User: A tryptophan, with its broad aromatic ring, stands out at the site of interest on my target, a DUF4325 domain-containing protein from Candidatus Nealsonbacteria bacterium. My binder is a nanobody.

Target sequence: MTIIIRKLDNTENEYLAYTKSLCGKSTYFLYFEDNIWGAVTLHKFIEMLENFFEQDKAKVIIGDKSLTVKNKMVLDLIKKDQDEC

Starting nanobody: QVQLVETGGGLVQAGGSLRLSCAASGNIFNIINMGWYRQAPGKQRELVAAIFEDGYLNYADSVQGRFTISRDNAKNAVYLQMNSLTPEDTAVYFCNAIQLLGVRTLSHANYWGQGTQVTVSS

Predicted starting complex, target first:
């Protein structure tokens, strides 16, 4: 499962993503900036995520659905997904 | 080390189609994202399409509905089917891959092909 995270007002066209491996146990972190996807460490991802949220909220996209969530909710999902494959 | 080789570029008339191929070789384990990017003269390199390890697809708005990215895991290849081409699609197209090198260290490598020219004439 790939989860895309964007700002509520995404004028900079920036995204964060995290994805699970094929076995679904390991989570990998990605960042979209300047029209390019790149990988980042978990530590860097958390730093970016904290600076990414406006009023403690961001938009989360899963497949073709989107919803507005709080920063804590995303962090809790990341903690649950820190299993190794 | 991973090597990426793009093929399928060329000259095509507006409204036509092309299919690009990118073959990965070498130590091709833990590729977590592959994609196509393009760069026109005087412009920044931009995403065209990407495919994540789990099959999630990400397209630039300018190509949505016209281009399709796909993957053949048996051949370690990704493809870009480009339909309804216009002169604005003229660019060098680059294949990209992101590889996770270490689970504990979270180190990664980013690989680029040398690019293939796509030219769309009016």
């Amino acid at each position: 499962m790939t989860i895309i995270i964007r700002k509520l007002d995404n004028t900079e066209n920036e995204y964060l993503a995290y994805t699970k491996s094929l076995c679904g146990k390991s989570t990998y972190f990605l960042y979209f900036e300047d029209n390019i996807w790149g990988a980042v460490t978990l530590h860097k991802f958390i730093e970016m995520l904290e600076n990414f949220f406006e009023q403690d909220k961001a938009k989360v996209i899963i497949g073709d659905k989107s919803l507005t969530v709080k920063n804590k909710m995303v962090l809790d999902l990341i903690k649950k997904d820190q299993d190794e494959c | 080390q991973v090597q990426l080789v793009e093929t399928g570029g060329g000259l095509v008339q507006a409204g036509g189609s092309l299919r690009l191929s990118c073959a990965a070789s070498g130590n091709i384990f833990n590729i977590i994202n592959m994609g196509w990017y393009r760069q026109a003269p005087g412009k920044q390199r931009e995403l065209v399409a990407a495919i994540f390890e789990d099959g999630y697809l990400n397209y630039a708005d300018s190509v949505q509905g016209r281009f399709t990215i796909s993957r053949d895991n048996a051949k370690n290849a990704v493809y870009l089917q480009m339909n309804s081409l216009t002169p604005e699609d003229t660019a060098v197209y680059f294949c990209n891959a992101i590889q996770l090198l270490g689970v504990r260290t979270l180190s990664h490598a980013n690989y680029w092909g040398q690019g293939t020219q796509v030219t769309v004439s009016s």

How should I read the comparisons?

Model: All structures and binding effects here are computed, and none is measured in a laboratory. Each mutant is compared with the parent sequence, the best design up to that point. Numbering runs sequentially along each chain rather than following an antibody scheme.

User: What does N33K in the binder's CDR1 do?

Model: The predicted effect is negative. A short neutral amide becomes a long, positively charged side chain, but neither the starting design nor the mutant has a reliable placement on the target, so contacts offer no explanation.

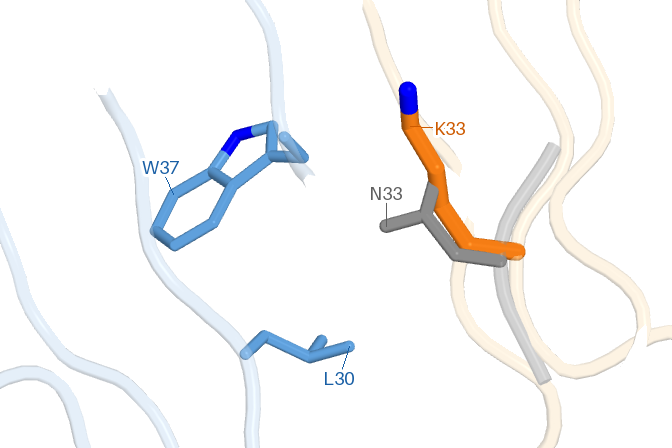
N33K near target L30 and W37, with the old side chain gray, the new one orange and target residues blue. Dashes in these pictures mark polar contacts in a single prediction; some don't hold up in repeat predictions, and the text doesn't count them.

User: What about F52T+E53T+R104N?

Model: This mutant ranks lower. It removes an aromatic ring and a negative charge from CDR2, and a positive charge from CDR3. Its placement is uncertain, and no single substitution can be blamed.

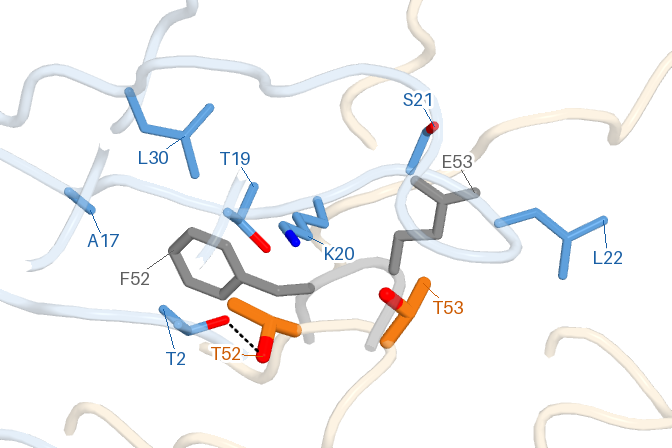
F52T+E53T with nearby target residues, including T2, T19, S21 and L30.

User: And F52Y on its own?

Model: Predicted affinity falls. Tyrosine keeps the CDR2 ring and adds a hydroxyl, but without a dependable pose, the reason for the loss is unclear.

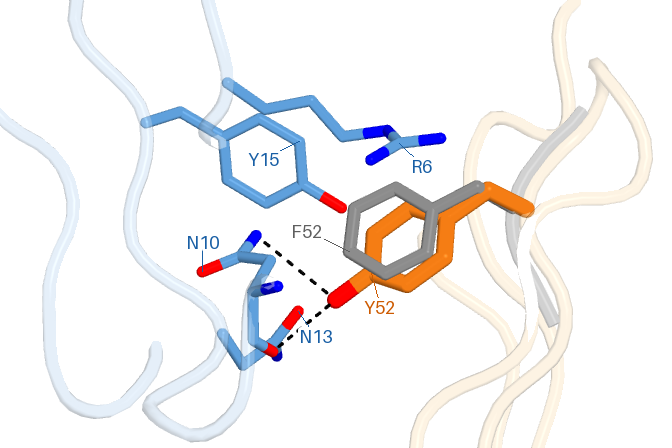
F52Y near target R6, N10, N13 and Y15, with the old binder laid onto the new pose.

User: How does N33D+Y56R+L100N fare?

Model: It is disfavored by the calculation. CDR1 gains an acid, CDR2 trades a ring for a positive charge, and CDR3 loses a hydrophobic side chain. No trustworthy interface emerges to separate their effects.

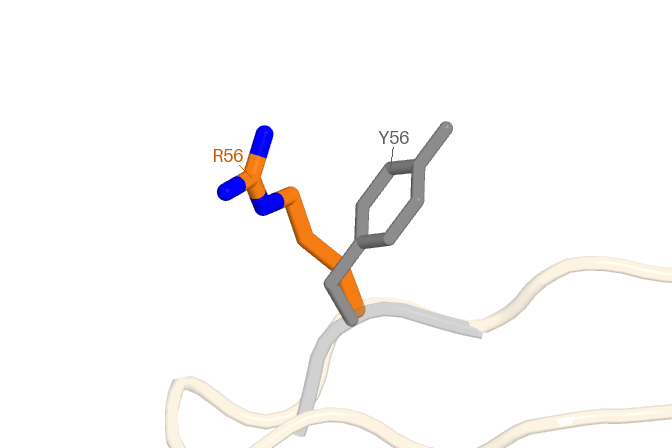
Y56R, with the old binder laid onto the new pose and no target residue close enough to draw.

User: What happens with R104N alone?

Model: The ranking is about the same, so the parent sequence stays. The CDR3 asparagine makes no persistent target contact. This suggests that the earlier loss with F52T+E53T+R104N involves its CDR2 substitutions.

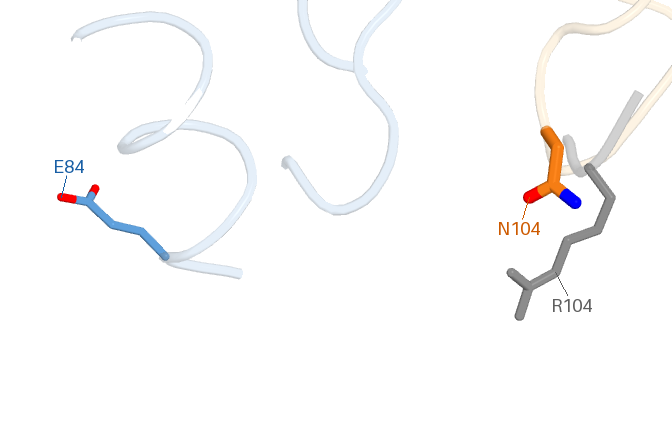
R104N with target E84.

User: And A50M in CDR2?

Model: Predicted affinity is essentially unchanged, and the substitution is not kept. The longer, flexible methionine rests against target W37, but that contact brings no evident advantage.

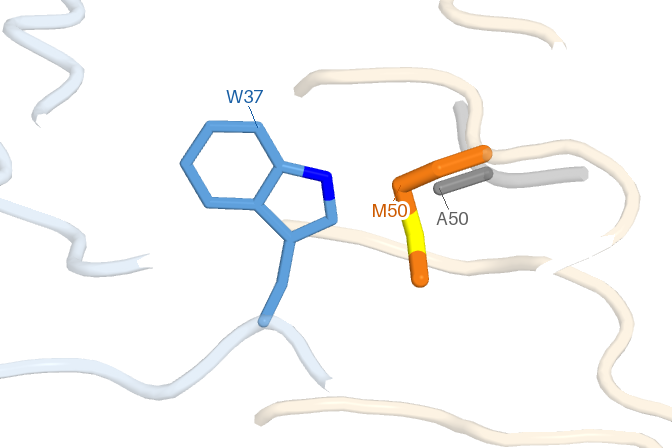
A50M with target W37.

User: What does I32T+Y56N+I98T do?

Model: Its predicted effect is negative. Each CDR exchanges a hydrophobic or aromatic side chain for a smaller polar one. Lost nonpolar surface may matter, though the pose is too uncertain to show it.

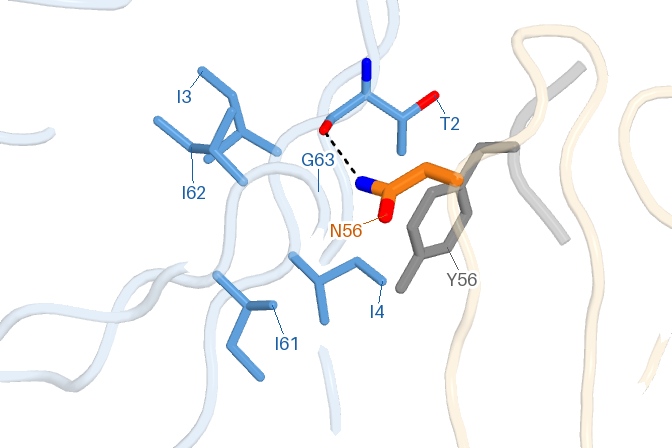
Y56N with nearby target residues, including T2, I4, I61 and G63.

User: What about H108V in CDR3?

Model: It ranks lower. A polar ring gives way to a small, branched hydrocarbon, and neither version docks convincingly enough to reveal the cause.

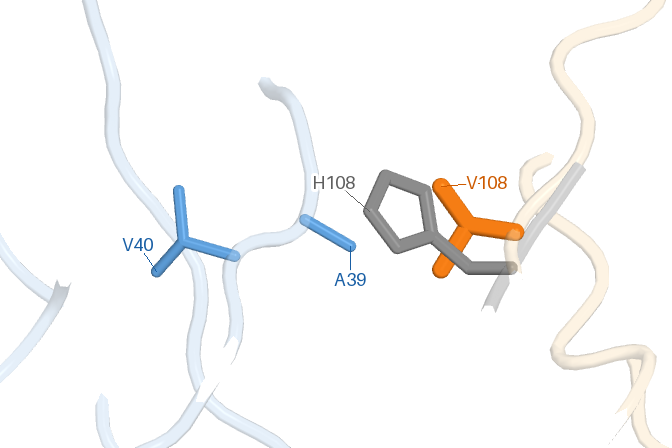
H108V with target A39 and V40.

User: And I98V, in the same loop?

Model: The calculation disfavors it. Valine is one carbon shorter and might fill space less well, but there are no reliable contacts to confirm that.

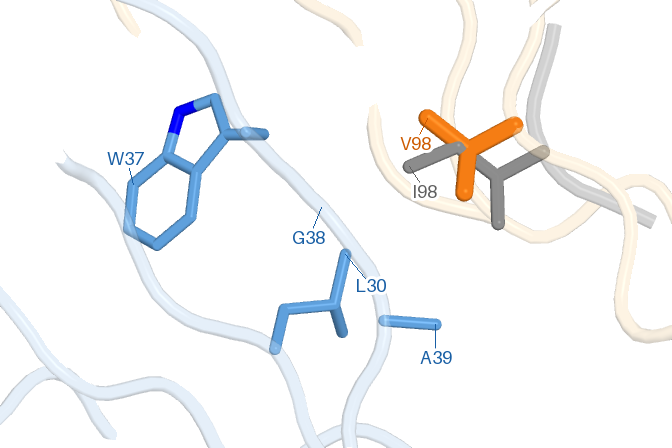
I98V with target L30, W37, G38 and A39.

User: How does R104Y compare?

Model: It ranks about level with the parent sequence and is not carried forward. The pose remains unsettled. Since arginine, asparagine and tyrosine fare alike, this CDR3 position seems to matter little in the starting design.

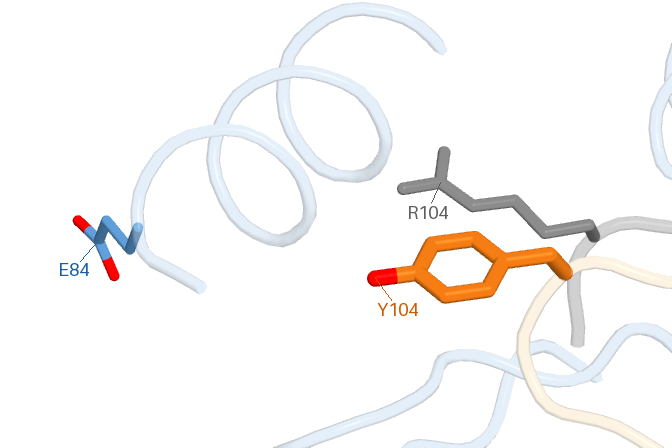
R104Y with target E84.

User: What does L100T do?

Model: Predicted affinity rises, and this mutant becomes the parent sequence. Where the starting design has no dependable pose, CDR3 T100 now sits against target Y28. Threonine's compact, branched shape may suit that ring better than the longer leucine. The earlier asparagine here comes with other substitutions, so it says little about polarity alone.

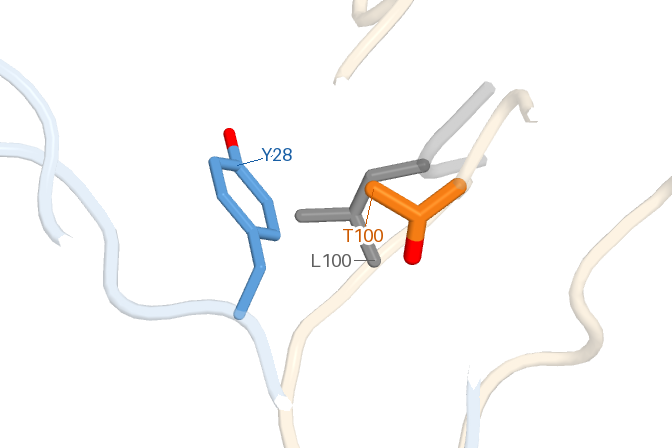
L100T with target Y28.

User: And E53P in CDR2?

Model: The predicted effect is strongly positive, so E53P joins L100T in the parent sequence. The glutamate only grazes target S21 and Y28, whereas proline nestles against T19 and Y28. Proline plausibly helps by stiffening the loop and offering a nonpolar ring in place of a charge. The gain comes even though binder I32 and N33 lose contact with target L30, and binder V103 with target T27.

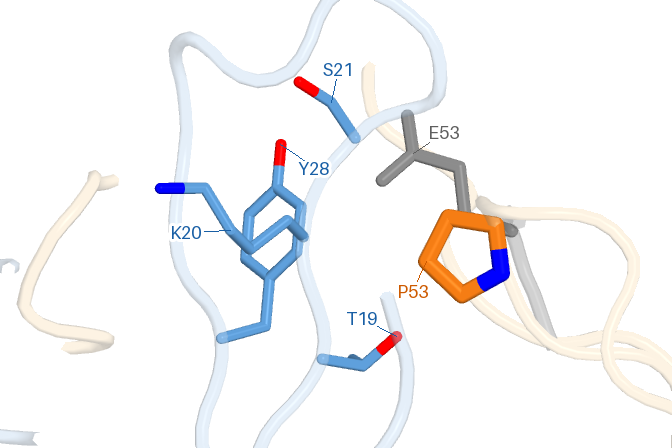
E53P with target T19, K20, S21 and Y28.

User: What about D54R, next door?

Model: Predicted affinity falls sharply. The aspartate lies against target M1 and T2, hydrogen bonding to their backbone and to the T2 side chain. With arginine, the binder no longer has a reliable placement. A long, positive side chain probably cannot replace a short hydrogen bond acceptor beside the target's amino terminus.

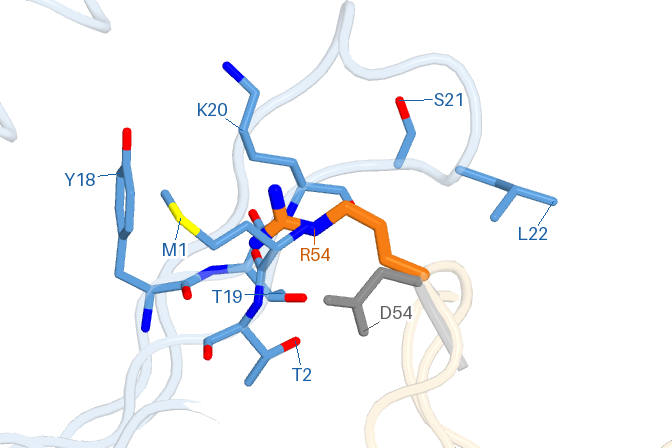
D54R laid onto the earlier design's pose, near target residues including M1, T2, T19 and K20.

User: How does P53E+T100L+G102S fare?

Model: It ranks far lower. Proline's packing against target T19 and Y28 gives way to glutamate's glancing contact with S21 and Y28. In CDR3, L100 meets target Y28 more fully than T100, which only brushes it in this parent sequence, while S102 loses glycine's faint touch there.

Binder N33, E46 and L106 gain contacts with target L30, N35 and T41, respectively, so added contacts need not mean a better design. Undoing both retained substitutions likely explains the drop, although G102S may contribute.

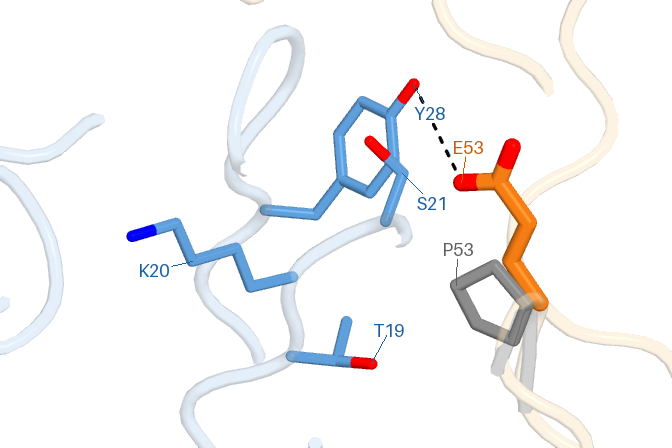
P53E with target T19, K20, S21 and Y28.

User: What does D54N+L57I+N58R, all in CDR2, do?

Model: It is favored by the calculation, and all three substitutions enter the parent sequence. N54 keeps a hydrogen bond to target T2 but gives up aspartate's packing and backbone bonds at M1 and T2. Position 57 has no lasting target contact with either side chain. R58 exchanges asparagine's hydrogen bond to target W37 for packing against I4, while binder F52 shifts from target A17 to I4.

Better coverage of hydrophobic I4, perhaps through arginine's hydrocarbon stem, could explain the gain, but no substitution is isolated here.

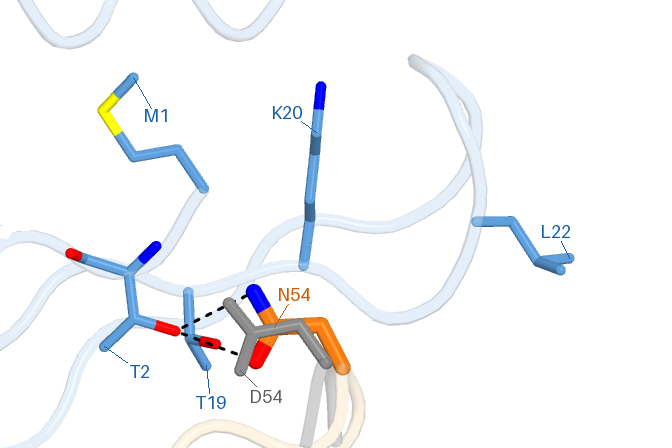
D54N with target M1, T2, T19, K20 and L22.

User: And R58N+H108R+N110P?

Model: Predicted affinity falls, leaving the parent sequence as it is. Position 58 regains its hydrogen bond to target W37 but leaves I4. In CDR3, H108 rests on target A39, which arginine scarcely reaches. N110 hydrogen bonds to the backbone of target W37, whereas proline, which has no donor, only skims I36 and W37. Binder Q44 also loses its bond to target N35. Any of these losses could contribute.

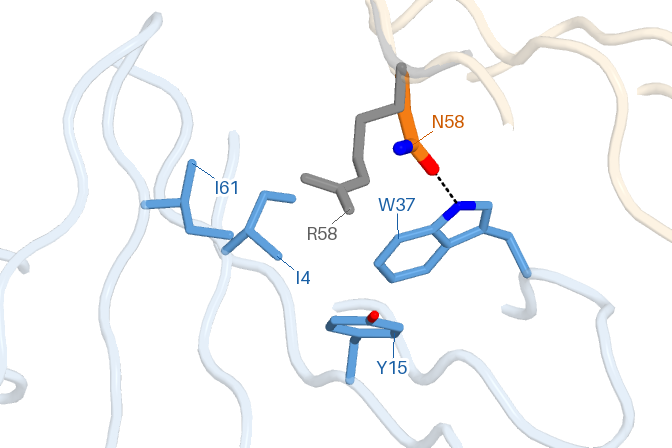
R58N with target I4, Y15, W37 and I61.

User: Which design is best overall?

Model: The one carrying E53P+D54N+L57I+N58R+L100T. It ranks far higher than the start and has a confidently predicted interface.

Final sequence: QVQLVETGGGLVQAGGSLRLSCAASGNIFNIINMGWYRQAPGKQRELVAAIFPNGYIRYADSVQGRFTISRDNAKNAVYLQMNSLTPEDTAVYFCNAIQTLGVRTLSHANYWGQGTQVTVSS

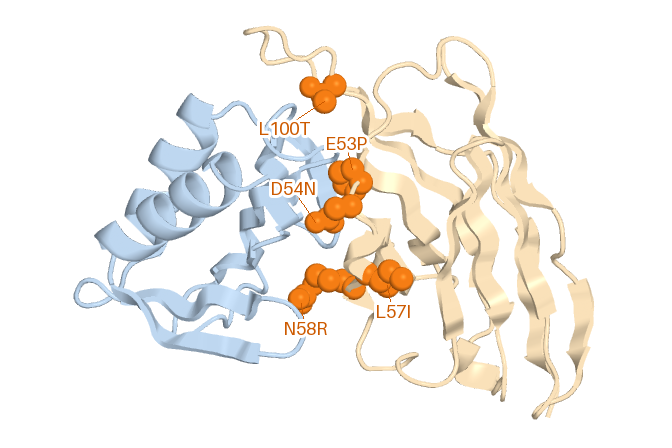
The whole final complex, with the target pale blue, the binder pale orange and side chains that differ from the start as orange spheres.

User: What does this target want from a binder?

Model: The predictions favor nonpolar packing across the target's strands, supported by hydrogen bonds. In CDR2, the ring of F52 lies against target T2, I4, T19, L30 and W37, and Y56 covers target T2, I4 and G63. Proline at 53, against target T19 and Y28, gives the largest predicted gain of any single substitution. Threonine at 100 is also favored beside target Y28, and binder I32 adds packing on target Y28 and L30. Position 54 appears to suit a short acceptor, asparagine or aspartate, for target T2. Arginine at 58 reaches target I4, though its support comes only from combined substitutions.

Around the target's tryptophan, binder I98 supplies hydrophobic bulk against W37 and G38, binder H108 sets a ring against A39, and the amide of binder N110 bonds to the W37 backbone. The framework takes part too, although no mutant probes it: binder Y37 and W112 meet target I36, binder Y37 also bonds to the target W37 backbone, binder L47 contacts target F32 and W37, and binder Q44 bonds to target N35.

The predictions argue most strongly against arginine at 54 and against the combination that restores E53 and L100 alongside G102S. They also disfavor R58N+H108R+N110P and, in the uncertainly placed starting design, N33K, F52Y, I98V, H108V and the combinations that replace nonpolar CDR side chains with polar ones.